The site on the MSMEG_0570 family nitrogen starvation response protein from Gammaproteobacteria posed a problem of mixed chemistry. Tyrosine rings and aliphatic side chains lay among serines, charged groups and exposed backbone, so a binder had to cover nonpolar surface while satisfying the polar groups beside it.

The target sequence was: MPAVNFYIRWPDGVEQQCYSPSTVIFSAFSPGDEMPLSEFMHKAEEALTQASERVKASYGYYCSSAADQLGQLKIKAQSYNDQNATVAILAMSEISR

The starting minibinder, of 70 residues, was: SKELERVLRREARKRLKKVFAHMSPKKARKIIRKLVENDIFIEDLKEYYEENEGKLTPGKVVDIFAQMFQ

Predicted structure:
Amino acid sequence: MPAVNFYIRWPDGVEQQCYSPSTVIFSAFSPGDEMPLSEFMHKAEEALTQASERVKASYGYYCSSAADQLGQLKIKAQSYNDQNATVAILAMSEISR
Amino acid sequence: SKELERVLRREARKRLKKVFAHMSPKKARKIIRKLVENDIFIEDLKEYYEENEGKLTPGKVVDIFAQMFQ
Repeated sequence: MPAVNFYIRWPDGVEQQCYSPSTVIFSAFSPGDEMPLSEFMHKAEEALTQASERVKASYGYYCSSAADQLGQLKIKAQSYNDQNATVAILAMSEISR
Repeated sequence: SKELERVLRREARKRLKKVFAHMSPKKARKIIRKLVENDIFIEDLKEYYEENEGKLTPGKVVDIFAQMFQ
């Protein structure tokens, strides 16, 4: 269950490195994707929640990193008024270092 | 292999101590024991090590997985 970094660009051009504890995030996003902010937040919440639940079900201990990442995204998303503004997925990579 | 599992359990015991250093030693030892004795966790570490064809050390594999608990 390797961890994944995914890199996004917010509607104002700000770039952010994000973390997922599971490759489930590849089912939500691909490099080059562009989508409305509302769609991005929906997909991110589903994928990070699923990743956290898989870790807890498998190992019996909670995955704080997924919850922290989702919280950071929710806070950042609040700074944008236009829910149709575009979020871009710049890159995705499995953590191997 | 049995030897790889032994190495991974040893590395997990050692490296997870740092992850849980902020809590009491007794509580940390209990959590670490449960993770190290969890066959699913150890098999996932082993599978990841083998999928990378020796490009990662057992310790590095553990560090990658430990990130989810930080």

All structures and binding changes were computed by a predictive model, and none was measured.

In the starting complex, binder residues I40, F41, D44 and M68 gathered around target Y59, while F20, I31 and F69 lay against target Y61. This design served as the first lead, and each mutant was made from the current lead and compared with it.

## Mutant 1: E to Y at position 51

Binder E51, in helix 3, had no steady contact with the target. When it was replaced with tyrosine, predicted affinity fell sharply. The mutant could not be placed reliably on the target, and no lost contact at this position explained the result.

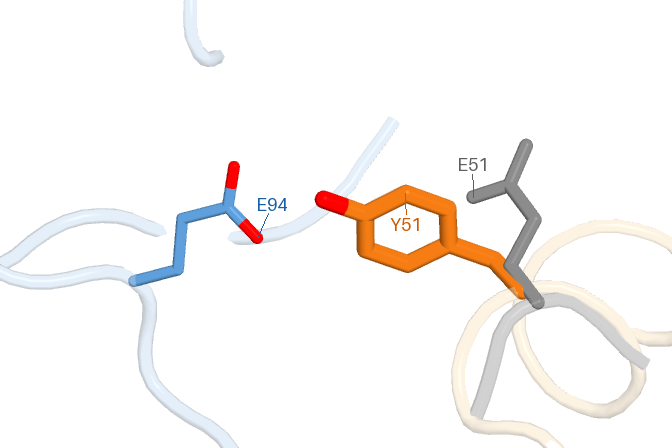
E to Y at position 51 is overlaid on the earlier design's pose near target E94, with the old side chain gray, the new one orange and target residues blue. Only one of the repeated predictions is pictured each time, with dashes for its possible hydrogen bonds; the description keeps to bonds found in a majority of the models.

## Mutant 2: F to L at position 65

In helix 4, binder F65 rested against target M1. Predicted binding after replacement with leucine was about the same, and the change was not kept. L65 touched target P2 instead, and binder F69 gained contact with target V55, suggesting that a ring at position 65 was dispensable.

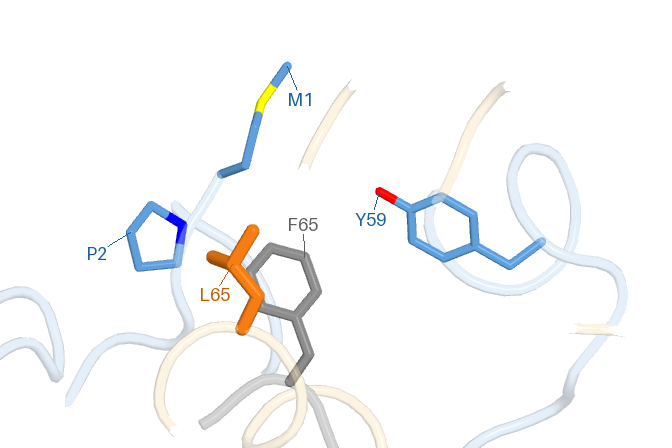
F to L at position 65 is shown with target M1, P2 and Y59.

## Mutant 3: F to W at position 41

Binder F41, in helix 3, lay against target Y59. Predicted affinity for the tryptophan mutant went down steeply, so phenylalanine stayed. No dependable bound arrangement emerged, perhaps because the larger indole did not fit among the side chains around Y59.

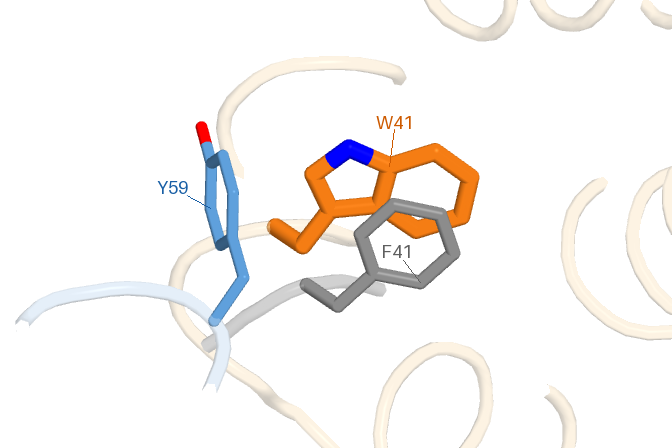
F to W at position 41 is shown with target Y59.

## Mutant 4: F to I at position 69

Binder F69, at the end of helix 4, contacted target Y61. With isoleucine there, modelled binding came out weaker than for the current lead, which was retained. The new contacts were uncertain, but a short, branched side chain probably could not reproduce the broad contact of a ring.

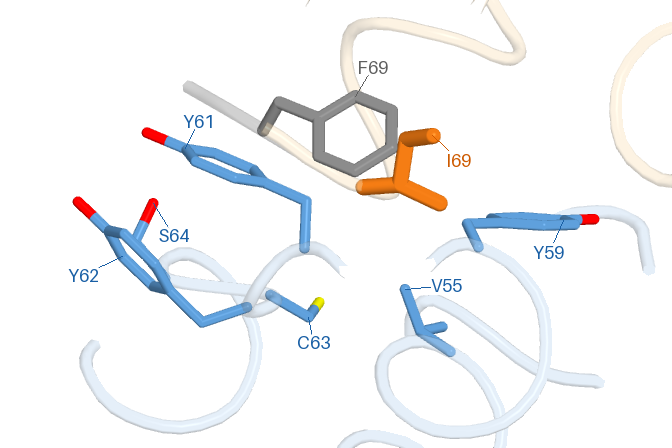
F to I at position 69 is overlaid on the earlier design's pose near target V55, Y59, Y61 and Y62.

## Mutant 5: N to H at position 38

From a binder loop, N38 hydrogen-bonded to the backbone of target S58. In the histidine mutant, predicted binding was diminished, and the replacement was dropped. Its placement was unresolved. Histidine can form hydrogen bonds, but its ring may have presented them at the wrong distance or angle.

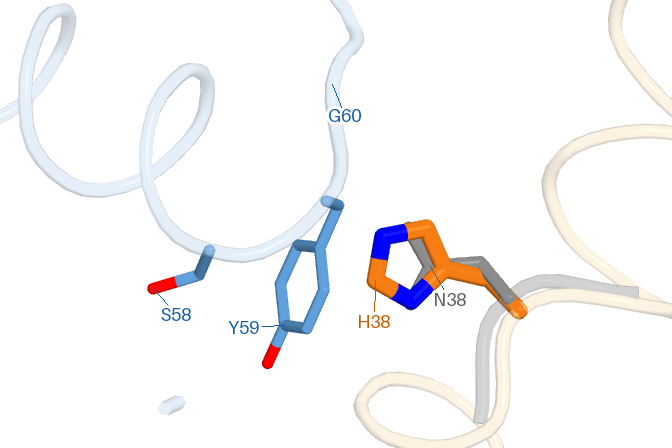
N to H at position 38 is shown with target S58, Y59 and G60.

## Mutant 6: Q to H at position 70

The binder's terminal residue, Q70, hydrogen-bonded through its backbone to target S64. The histidine mutant was predicted to perform like the current lead and was not adopted. H70 preserved that bond, touched target S65 and hydrogen-bonded to target D68, while binder F69 reached target V55. The added contacts brought no evident benefit, possibly because polar groups at a chain end are already well satisfied by water.

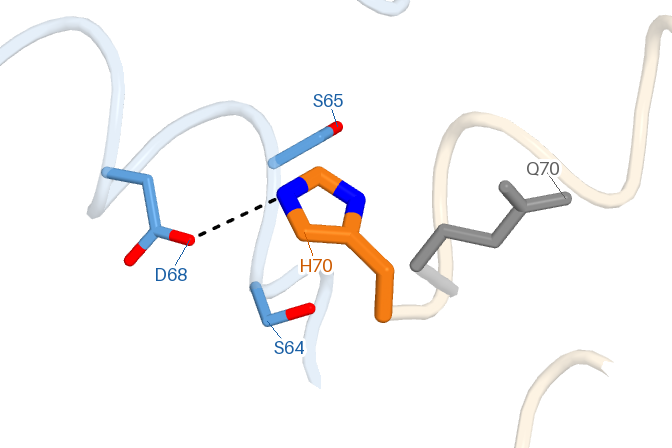
Q to H at position 70 is shown with target S64, S65 and D68.

## Mutant 7: F to M at position 41

Methionine replaced the ring of binder F41 beside target Y59. Computed affinity fell, and the current lead stood. The model gave no trustworthy complex. Since methionine is also nonpolar, the loss suggested that the flat, rigid shape of phenylalanine mattered as well as its hydrophobicity.

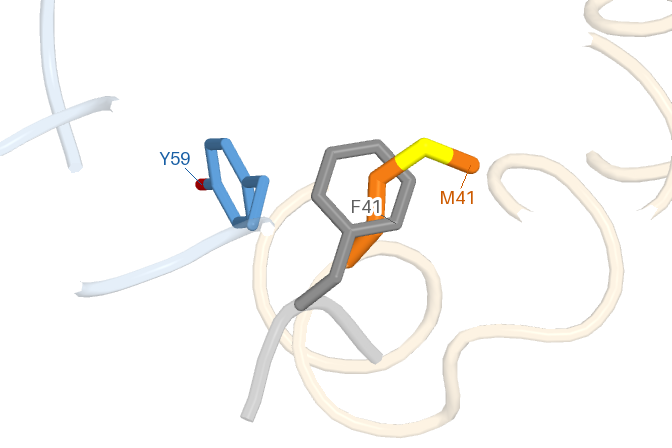
F to M at position 41 is shown with target Y59.

## Mutant 8: F to N at position 69

Binder F69, the neighbor of target Y61, was exchanged for a small amide. Predicted binding after this replacement was far weaker, and F69 was retained. No reliable contacts could be assigned, but asparagine probably left nonpolar surface uncovered and was costly to remove from water.

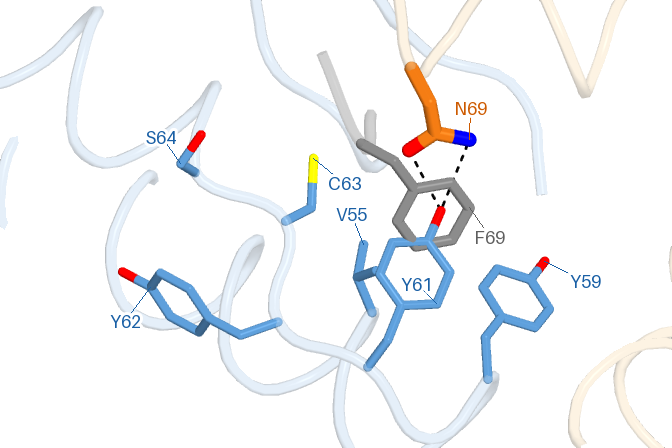
F to N at position 69 is shown with target V55, Y59, Y61 and Y62.

## Mutant 9: Y to E at position 48

Binder Y48, in helix 3, leaned on target P2. Predicted affinity for the glutamate mutant went up, and it became the current lead. E48 formed a hydrogen bond with target S96 and a salt bridge with target R97. Elsewhere, binder N38 gained a hydrogen bond to the backbone of target Y59, the backbones of binder M68 and target S65 paired, and the backbone of binder F69 bonded to target S64. Matching a carboxylate to the target's positively charged tail probably helped seat the wider interface.

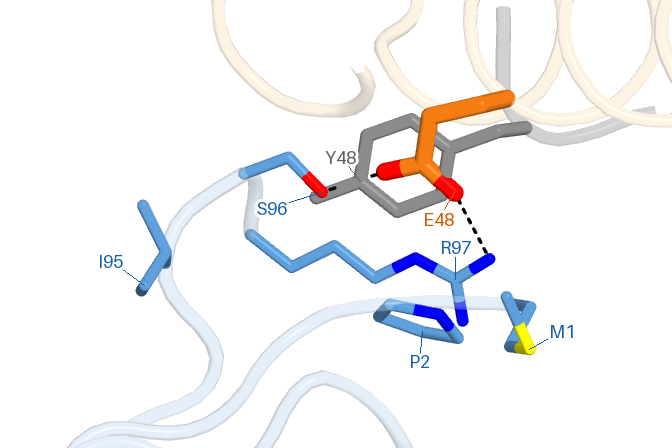
Y to E at position 48 is shown with target M1, P2, I95, S96 and R97.

## Mutant 10: F to Q at position 69

In the new lead, binder F69 touched target V55 and Y61, and its backbone bonded to target S64. With glutamine, modelled binding came out far weaker, and the mutant was set aside. Its bound geometry was uncertain. The longer amide evidently could not stand in for a nonpolar ring either.

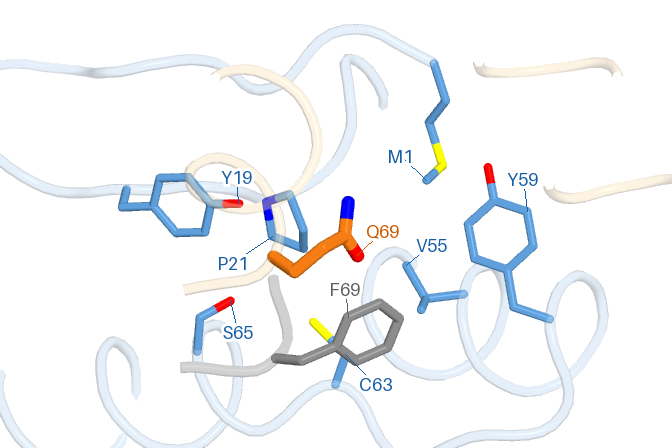
F to Q at position 69 is overlaid on the earlier design's pose near target Y19, V55, Y59, C63 and S65.

## Mutant 11: I to V at position 40

Binder I40, in helix 3, sat against target Y59. In the valine mutant, predicted binding was essentially preserved, and the current lead was unchanged. V40 still reached Y59, so the extra carbon of isoleucine appeared to contribute little.

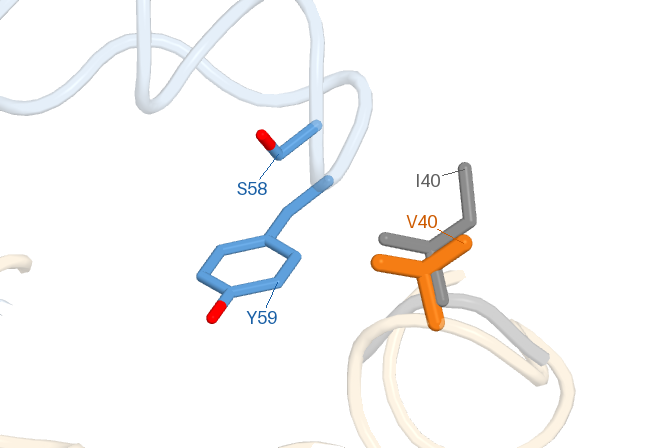
I to V at position 40 is shown with target S58 and Y59.

## Mutant 12: E to Y at position 51

With E48 in place, binder E51 formed a salt bridge with target R97. The tyrosine mutant was predicted to outperform the current lead and took its place. Y51 lay against R97, plausibly because an aromatic face suits both the aliphatic stem and the flat cationic head of arginine.

The same replacement had been strongly unfavorable in mutant 1, which differed only at position 48. E48 may have held R97 within reach of the ring while making a second carboxylate unnecessary.

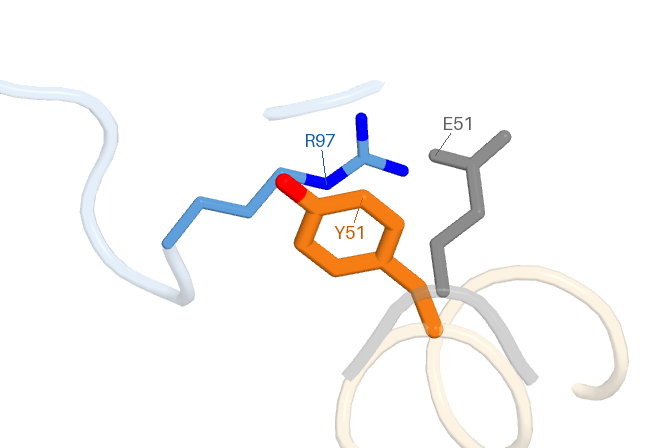
E to Y at position 51 is shown with target R97.

## Mutant 13: I to V at position 40

Binder I40, still touching target Y59, was shortened to valine in the lead carrying E48 and Y51. Computed affinity held roughly steady, and isoleucine was kept. V40 again maintained the contact, suggesting that this tolerance did not depend on the change at position 51.

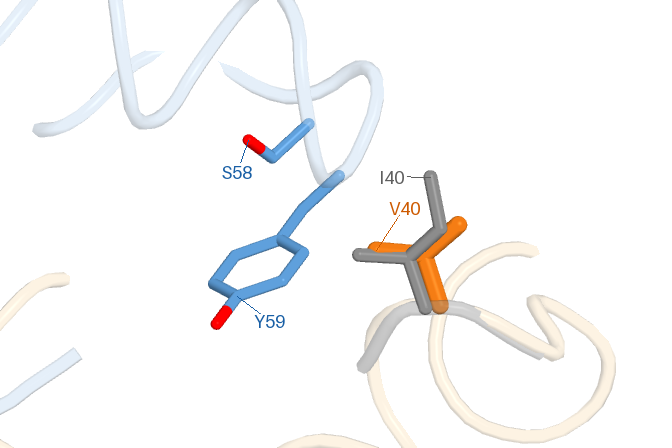
I to V at position 40 is shown with target S58 and Y59.

## Mutant 14: F to R at position 41

Arginine took the place of binder F41 against target Y59. Predicted binding afterward was much weaker, and the replacement was discarded. The binder found no well-defined position. A flexible, charged side chain probably suited this nonpolar cluster poorly, in keeping with the apparent need for a ring of phenylalanine's size.

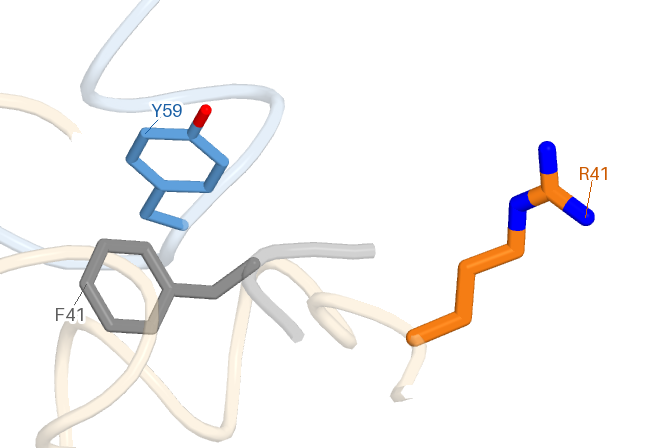
F to R at position 41 is overlaid on the earlier design's pose beside target Y59.

## Mutant 15: Y to W at position 51

Binder Y51 rested on target R97. Predicted affinity for the tryptophan mutant went up, making it the current lead. W51 kept the contact with R97, and binder F69 gained one with target Y62. The backbones of binder Q67 and Q70 acquired hydrogen bonds to target S65, while that of binder M68 lost its bond to the S65 side chain. The broader indole may have covered the arginine better, although the distant adjustments could also have contributed.

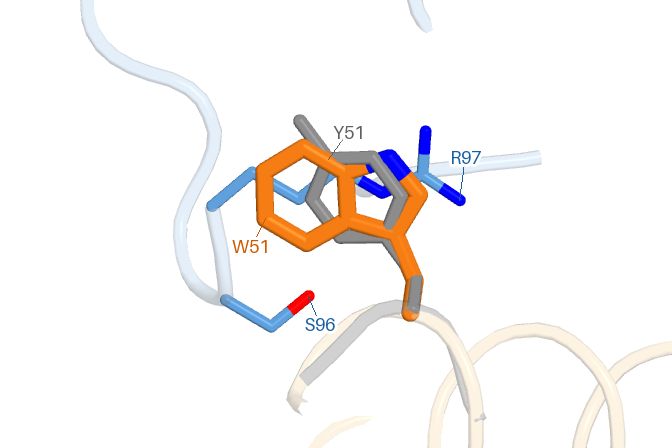
Y to W at position 51 is shown with target S96 and R97.

## Mutant 16: N to L at position 38

Binder N38 now hydrogen-bonded to the backbone of both target S58 and Y59. The leucine mutant was predicted to underperform the current lead by a wide margin and was not kept. No convincing complex was obtained. Leucine resembles asparagine in size, but its side chain cannot form hydrogen bonds, which probably left the target backbone unsatisfied.

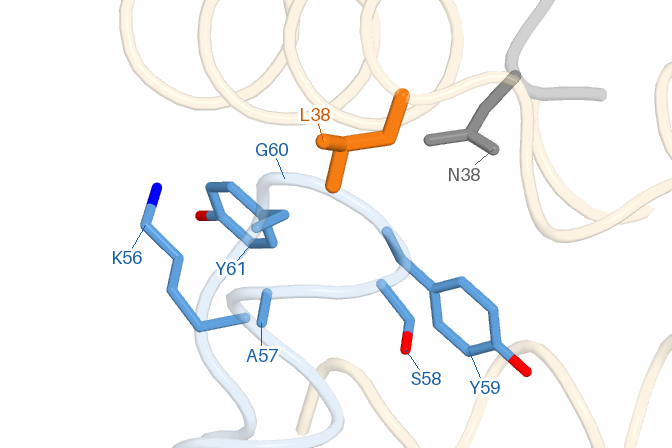
N to L at position 38 is overlaid on the earlier design's pose near target S58, Y59 and G60.

## The final design and the target's preferences

The best design was mutant 15, which differed from the start by Y to E at position 48 and E to W at position 51. Its predicted binding was far stronger than that of the starting design, and its interface was modelled with confidence.

Its sequence was: SKELERVLRREARKRLKKVFAHMSPKKARKIIRKLVENDIFIEDLKEEYEWNEGKLTPGKVVDIFAQMFQ

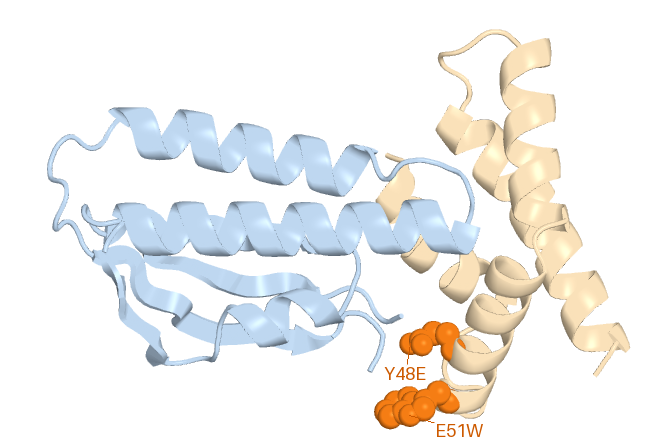
The final complex is shown with the target pale blue, the binder pale orange and the side chains that differ from the start as orange spheres.

The predictions favored a binder that enclosed target Y59 and Y61 with closely fitting nonpolar groups. Phenylalanine was preferred at binder position 41 over larger, more flexible or charged side chains, and at position 69 over a branched aliphatic group or an amide. Nearby, position 38 was best served by asparagine bonding to the target backbone, with histidine and leucine both to be avoided. Valine at position 40, leucine at 65 and histidine at 70 were tolerated without clear benefit.

The predicted gains came at the target's tail, around S96 and R97. There the model favored a carboxylate at binder position 48 together with a broad aromatic ring at position 51, tryptophan more than tyrosine. The pairing mattered, since tyrosine at 51 was a replacement to avoid while position 48 was still tyrosine, and was favored once glutamate was there.